Substitutions in an antibody Fv against a DUF3303 domain-containing protein

The target was a DUF3303 domain-containing protein: MTNRIKFIWDFHGPNGKPTAEHHIKHLGEFVEAKNLQNTILGVEQITPNHHIAFLVVDKELMDSLRAILKPNRGQYYEEE

The starting antibody Fv was: VH: QVQLVQSGAEVKKPGASVKVSCKASGYSFRKYPINWMRQAPGQGLEWMGWIDQAWEETTYADKFQGRVTFTLDTSISTAYMELSRLRSDDTAVYYCARGLSEHVPRALGYWGQGTLVTVSS VL: DVVMTQSPLSLPVTLGQPASISCRSSQSVNDKYNVAYLHWYLQKPGQSPQLLIYLASNRASGVPDRFSGSGSGTDFTLKISRVEAEDVGVYYCMQSLQAPYTFGQGTKLEIK

In silico complex, binder last:
């Protein structure tokens, strides 16, 4: 079983989408700067007033990256 | 479909411990925290705490700190609540519950059927 | 701890008439985005609680549209536009903004 964790940032309100997209740009720069492997990045609309940015990383990196990036929440990423 | 099935009723004496199980099905067990509540006869609901395997965190309401322990057995998709040094006022129905969805995790959308624990001398 | 106070505690209602339940919190249950972490549950006789309304105003799946929730901050209301026999039970509000999650005392709805 692959052990990856999905970090989630919640953005609410009418500016939720552009804010989430801006956040993903910063996450992409971080991933590139740190040369992180096995990552997935994205933005998802949950409702018109709720968007998320997410970053999937190896679980072994959870404690260090959580302290740096400070996501709102995290969940195990379920592989397909 | 999401289902939480709890262990059967227990009768205990004061000073004993009880361990209630909550077997999950219909979803990826490790993805969602399990919350525990109780309800004394004729009274309201009381949150006891939760266990989150992804964040590796366990939170107990202060009232239960030191007497309650939450554990998981992920191989059988089962959560456990153990309450020690039982008193008569621990007589209650105990519930496990899961959040509604990945994106509304703090609304308790799925509940077990409840487990009556009776503490009597 | 956030104290949740419901009123009334006992609510006898005539079938087909509206009902309204108030829930007040000792401090705001809104987060920095003004999302209210306030939920309503119904516990029918002999059953586990079931979620009716989440985040103040969203109906859970399968909940009839005669149930509605409103409010923000510290004042919340659950309304039933036309009470039916199946609505009998105890209604609870719950906040989940911060631990410990806390419930109101419950409102027992009965048909008179």
């Amino acid at each position: 079983m692959t052990n990856r964790i999905k970090f989630i940032w919640d953005f609410h309100g009418p500016n939720g989408k552009p804010t989430a997209e801006h956040h993903i740009k910063h996450l992409g720069e971080f991933v590139e700067a740190k040369n992180l492997q096995n990552t997935i990045l994205g933005v998802e609309q949950i409702t018109p007033n709720h968007h998320i940015a997410f970053l999937v990383v190896d679980k072994e990196l959870m404690d260090s990256l959580r302290a740096i990036l400070k996501p709102n929440r995290g969940q195990y990423y379920e592989e397909e | 479909q999401v289902q939480l099935v709890q262990s059967g009723a227990e009768v205990k004496k004061p000073g004993a411990s009880v361990k209630v199980s909550c077997k999950a099905s219909g979803y990826s067990f490790r993805k969602y925290p399990i919350n525990w509540m109780r309800q004394a006869p004729g009274q309201g609901l009381e949150w006891m705490g939760w266990i989150d395997q992804a964040w590796e965190e366990t939170t107990y309401a202060d009232k239960f700190q030191g007497r309650v322990t939450f554990t998981l057995d992920t191989s059988i998709s089962t959560a456990y609540m153990e309450l020690s040094r039982l008193r008569s006022d621990d007589t209650a129905v105990y519930y496990c519950a899961r959040g509604l969805s990945e994106h509304v995790p703090r609304a308790l959308g799925y509940w077990g059927q409840g487990t009556l624990v009776t503490v009597s001398s | 701890d956030v104290v949740m106070t419901q009123s009334p505690l006992s609510l006898p209602v005539t079938l087909g008439q509206p009902a309204s339940i108030s829930c007040r919190s000792s401090q705001s249950v809104n987060d920095k985005y003004n999302v209210a972490y306030l939920h309503w549950y119904l516990q029918k006789p002999g059953q586990s609680p079931q979620l009716l309304i989440y985040l103040a105003s969203n109906r859970a799946s399968g909940v009839p549209d005669r149930f509605s929730g409103s409010g923000s901050g510290t004042d919340f209301t659950l309304k039933i536009s036309r009470v039916e026999a199946e609505d009998v039970g105890v209604y609870y509000c719950m906040q989940s903004l911060q631990a410990p999650y806390t419930f109101g005392q419950g409102t027992k709805l009965e048909i008179k």

All structures and binding outcomes here came from prediction, and none was measured.

Step 1 introduced H:S101D and H:E102N, and predicted binding was greatly improved over the start. (H: and L: mark the binder's heavy and light chains, target residues have no prefix, and each chain is numbered sequentially.) In CDR-H3, H:E102 had formed a salt bridge with K6 and rested against Q75. Asparagine gave up the bridge, kept a backbone hydrogen bond to R73 and added hydrogen bonds to R73 and Q75, while neighbouring H:H103 gained contact with T47 and H50. An amide both donates and accepts hydrogen bonds, which may suit this strand. H:D101, like the serine before it, had no lasting contact, but it may have helped shape the loop. This design became the parent, the running best on which further substitutions were made.

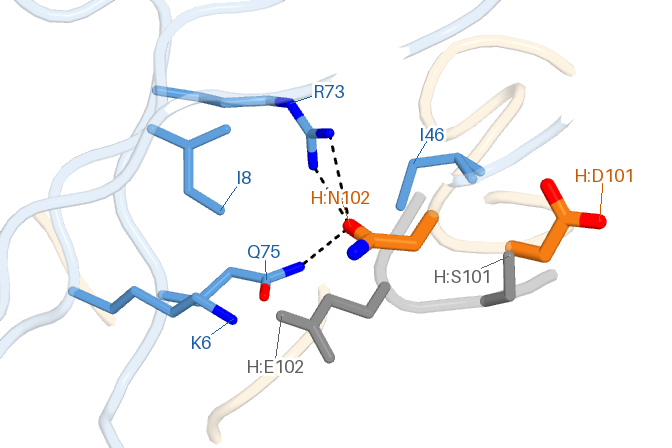
H:E102N and H:S101D near K6, R73 and Q75, with old side chains in gray, new ones in orange and target residues in blue. In every panel, a dashed line is a polar contact in that particular model; the text follows the consensus of the predictions, so the two can differ.

Step 2 tried H:R30I with L:V35H and came out far behind the parent in the prediction. H:R30, in CDR-H1, had lain against Y76 and hydrogen-bonded to it, and L:V35, in CDR-L1, had touched H12. Isoleucine's side chain cannot make such a bond, but the variant could not be placed reliably on the target, so the cause stayed uncertain. Neither substitution was kept.

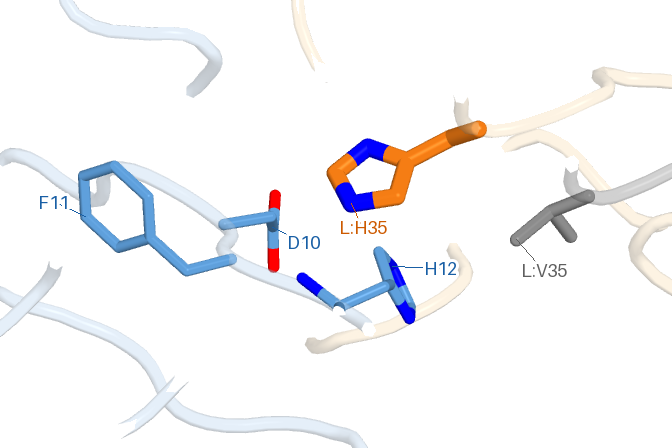
L:V35H beside target residues D10, F11 and H12.

Step 3 combined L:V35L with L:Q98T and outperformed the parent in silico. Leucine met H12 as valine had, and its longer side chain may have fitted the ring better. Position L:98, in CDR-L3, had no stable contact before or after, while H:Q53 gained one with Y76. The pair was carried forward.

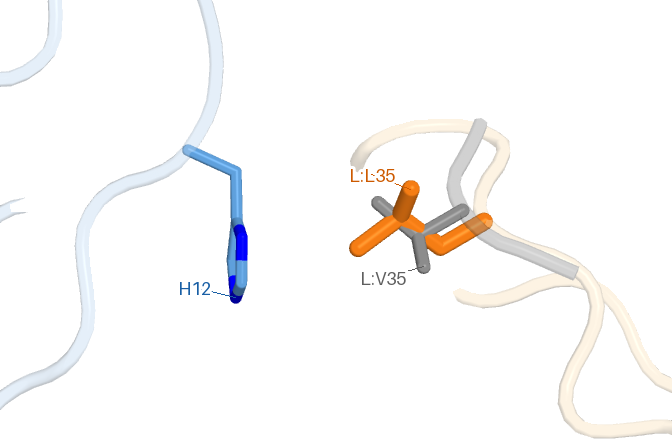
L:V35L next to target residue H12.

In step 4, H:R106Q and H:L108I improved predicted binding. Neither CDR-H3 position engaged the target steadily in either form, and H:Q53 eased away from Y76, so the contacts did not explain the gain. An effect on loop shape or charge was possible. This variant became the parent.

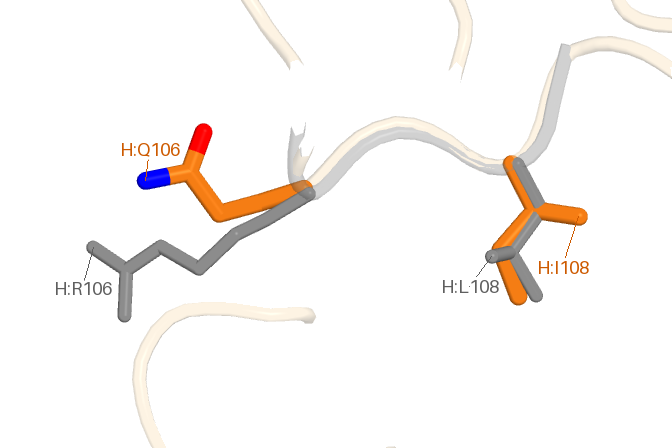
H:R106Q and H:L108I, with no target residue near enough to be drawn.

Step 5 paired H:W55L with H:N102E, and predicted binding was sharply reduced. H:W55, in CDR-H2, had nestled among I5, F7, M62, R66, P71, R73 and G74. Leucine reached only R66, R73 and G74, and although it gained a backbone hydrogen bond to R66, it left the hydrophobic residues behind. Glutamate at H:102 retained just the backbone bond to R73. Either loss could have mattered, and the parent stayed.

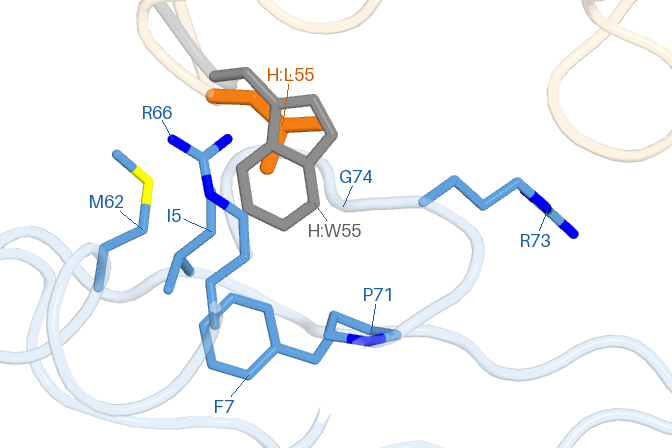
H:W55L among target residues I5, F7, M62, R66, P71, R73 and G74.

Step 6, H:A54M with H:W55E, underperformed badly in silico and was discarded. No trustworthy bound arrangement emerged. In the parent, the small H:A54 sat against Q75 and the tryptophan covered a partly hydrophobic pocket. Burying a carboxylate there would probably be costly, and methionine may have crowded the adjacent strand.

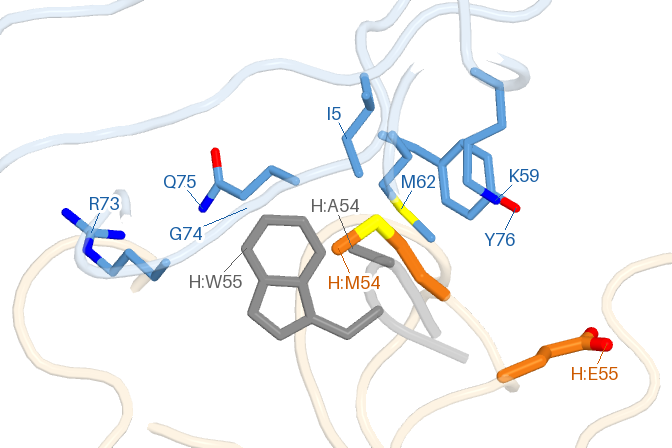
H:W55E and H:A54M laid onto the parent's pose, near target residues I5, K59, M62 and R73 to Y76.

With H:N102E and L:N30D, step 7 came out behind in the prediction. The asparagine's hydrogen bonds to R73 and Q75 disappeared, and the glutamate sat close to E44, where the like charges may have repelled. H:H103 also lost touch with I46, and H:P105 with R73. Position L:30, in CDR-L1, made no persistent contact either way, which pointed to CDR-H3 as the likelier cause. The parent was retained.

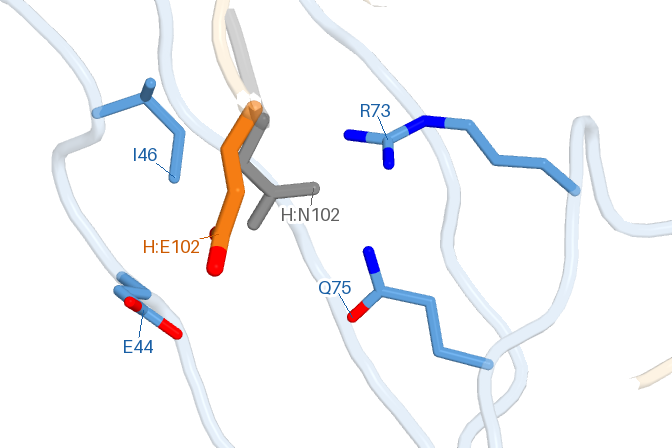
H:N102E with target residues E44, I46, R73 and Q75.

Step 8 made H:A54V and H:H103Y, which greatly reduced predicted binding. Valine extended the alanine's contact with Q75 to I5, G74 and Y76, but H:W55 lost I5, perhaps displaced by its larger neighbour. Tyrosine lay against I46, T47 and H50 as histidine had, yet lacked the hydrogen bond to H50. The bond from L:Y33 to the D10 backbone also went. Wider contact at one position did not make a better design, and both substitutions were dropped.

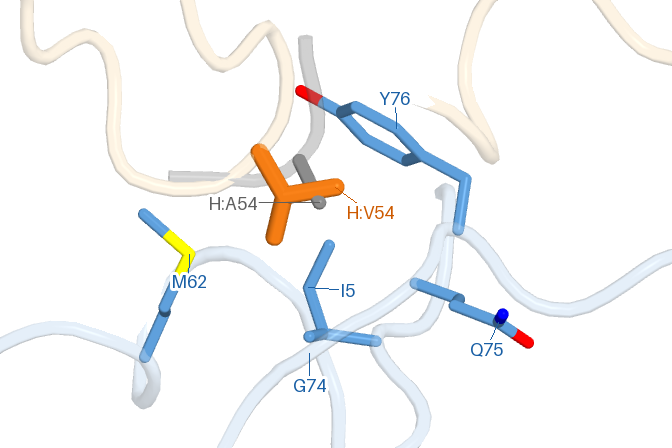
H:A54V near target residues I5, M62, G74, Q75 and Y76.

Step 9 brought together H:Q53P and H:N102E and underperformed the parent in silico. In CDR-H2, proline traded a glancing contact with Y76 for one with K59. This time glutamate kept the backbone bond to R73 and a bond to Q75, but the asparagine's other bond to R73 was missing, as was the H:P105 contact there. Every return to glutamate had lost that proline contact and fared worse, suggesting a preference for the neutral amide, though each came with a second substitution. The parent stood.

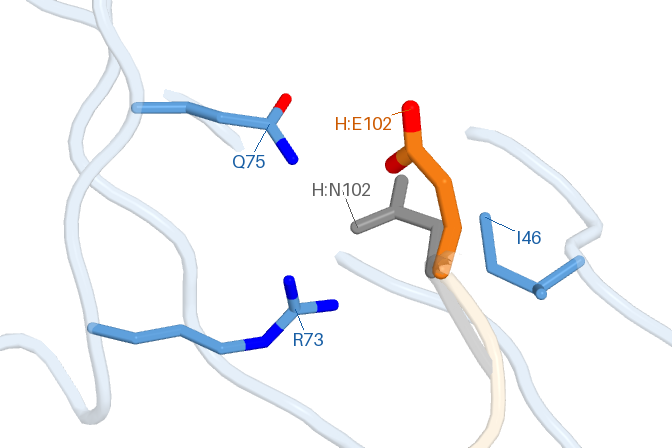
H:N102E beside target residues I46, R73 and Q75.

Step 10 tested H:W55F with L:L35H and fell far behind in the prediction. Phenylalanine preserved much of the tryptophan's footprint but missed I5 and P71, so a single ring may have been too small for the pocket. Histidine at L:35 still met H12, though with a more polar surface than leucine offered. The two effects could not be separated, and neither substitution was kept.

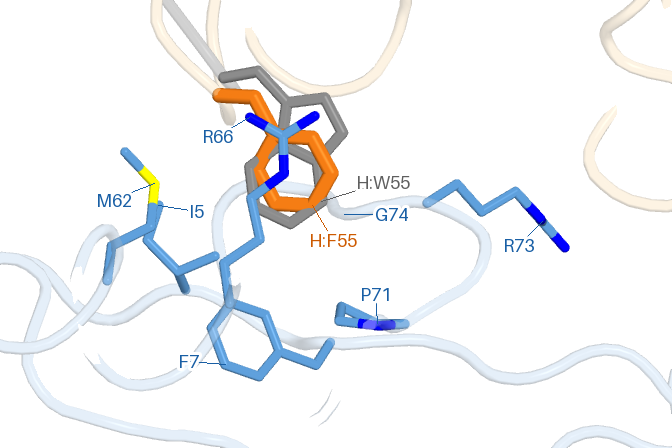
H:W55F surrounded by target residues I5, F7, M62, R66, P71, R73 and G74.

In step 11, H:R30I and H:W55Q left predicted binding much reduced. The parent's arginine had leaned on Y76 and its tryptophan had filled the pocket, whereas the variant had no dependable placement from which to read contacts. A flexible, polar glutamine was plausibly a poor replacement for the broad indole ring. The variant was set aside.

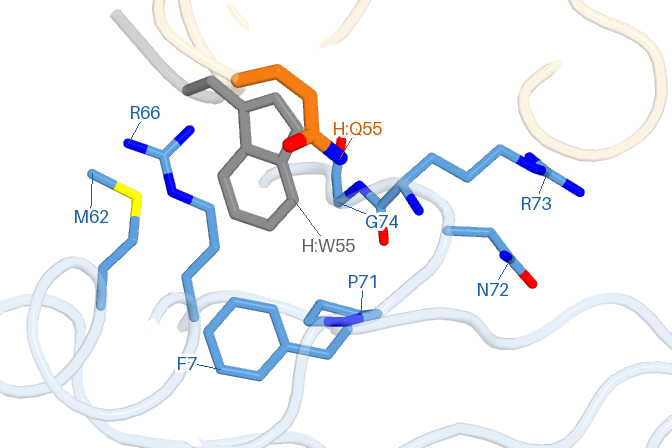
H:W55Q with target residues F7, M62, R66 and P71 to G74.

Step 12, H:R30Y plus H:E56S, underperformed by a wide margin in silico. Tyrosine maintained the contact with Y76. In CDR-H2, however, H:E56 had formed a salt bridge with K59, and the short, neutral serine only grazed M62. H:P105 also slipped off R73. Losing the charge pair was a plausible cause, although the tyrosine could not be cleared. The parent remained.

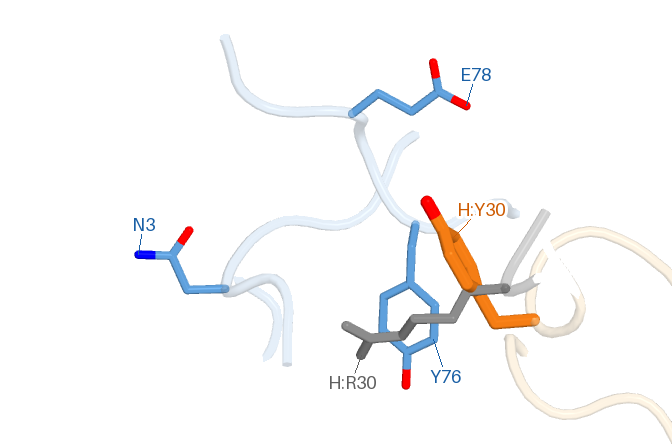
H:R30Y near target residues N3, Y76 and E78.

Step 13 joined H:Q53D to the reversion L:L35V and came out well behind in the prediction, a large loss. Valine still touched H12, and aspartate merely brushed K59 and Y76, much as glutamine had brushed Y76. The rest of CDR-H2 changed its contacts: H:A54, H:W55 and H:E56 picked up new ones, but H:E57 lost its salt bridge with R66. Another acid in an already acidic loop may have unsettled that pairing. Neither substitution was carried forward.

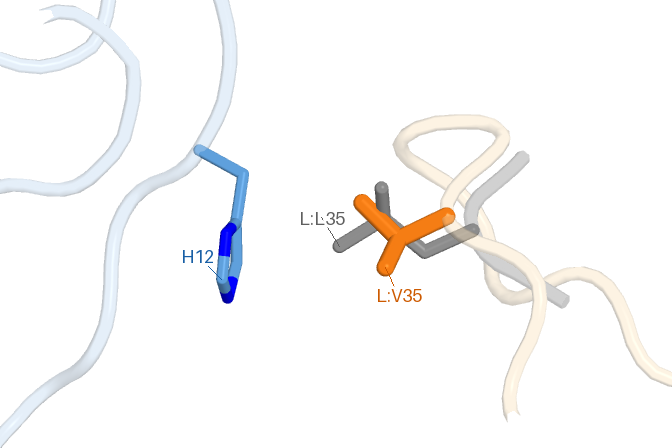
L:L35V against target residue H12.

Step 14 used H:Q53I and H:H103Y, and predicted binding was strongly reduced. Isoleucine, like glutamine, only skimmed Y76. As in step 8, tyrosine kept the histidine's neighbours without bonding to H50, and H:W55 lost I5. That loss recurred without H:V54, so crowding by valine was not needed to explain it. The shared tyrosine was the likelier culprit, though it was never tested alone. The parent was kept.

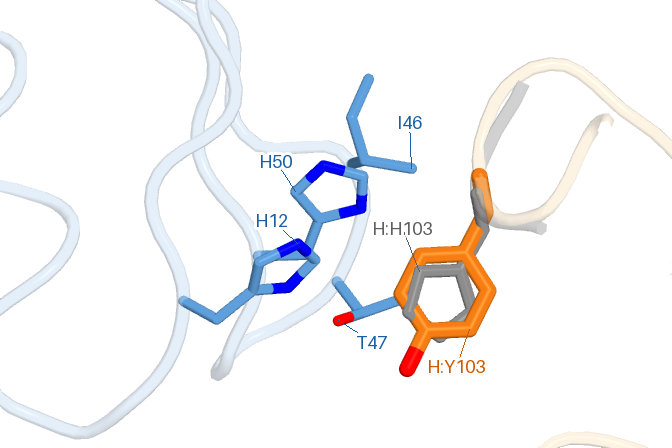
H:H103Y among target residues H12, I46, T47 and H50.

Step 15 introduced H:K31T and L:Y33L and heavily underperformed the parent in silico. H:K31, in CDR-H1, had rested on Q75, while L:Y33, in CDR-L1, had lain against H12 and hydrogen-bonded to the D10 backbone. Threonine has less reach than lysine, and leucine lacks tyrosine's ring and hydroxyl. The modelled complex was too uncertain to show which mattered, and the pair was rejected.

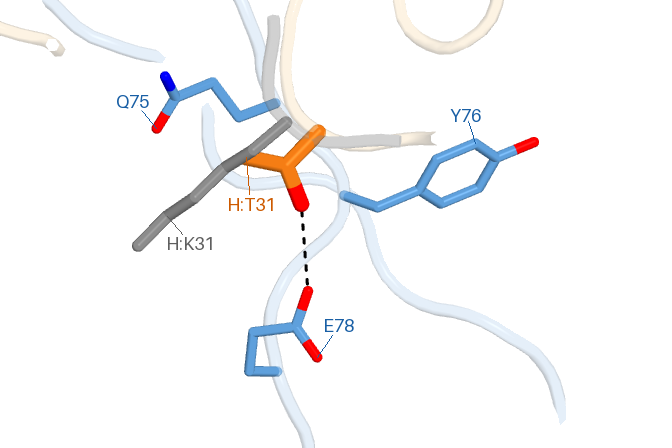
H:K31T near target residues Q75, Y76 and E78.

The best design overall was the one made in step 4, which came out far ahead of the start in the prediction and had a confidently modelled interface. It carried H:S101D, H:E102N, H:R106Q, H:L108I, L:V35L and L:Q98T: VH: QVQLVQSGAEVKKPGASVKVSCKASGYSFRKYPINWMRQAPGQGLEWMGWIDQAWEETTYADKFQGRVTFTLDTSISTAYMELSRLRSDDTAVYYCARGLDNHVPQAIGYWGQGTLVTVSS VL: DVVMTQSPLSLPVTLGQPASISCRSSQSVNDKYNLAYLHWYLQKPGQSPQLLIYLASNRASGVPDRFSGSGSGTDFTLKISRVEAEDVGVYYCMQSLTAPYTFGQGTKLEIK

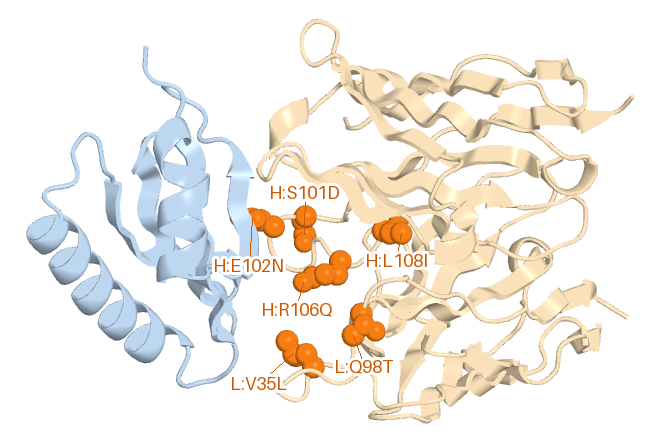
The whole final complex, with the target in pale blue, the binder in pale orange and side chains that differ from the start as orange spheres.

Because substitutions always came in pairs, the preferences at single positions remain inferences. The predictions favored a large aromatic anchor, tryptophan at H:55, reaching I5, F7, M62 and P71, with glutamates at H:56 and H:57 pairing with K59 and R66. In CDR-H3 they favored asparagine at H:102 bonding to R73 and Q75, histidine at H:103 bonding to H50, and H:P105 resting on R73. Around H12 they favored tyrosine at L:33, which also bonded to the D10 backbone, and leucine at L:35. The best design also kept long side chains at H:30 and H:31 and a small one at H:54 along Q75 and Y76, with H:S28 bonding to E78. The predictions disfavored variants that put a smaller or polar residue at H:55, glutamate at H:102, tyrosine at H:103 or histidine at L:35, or that broke either CDR-H2 salt bridge.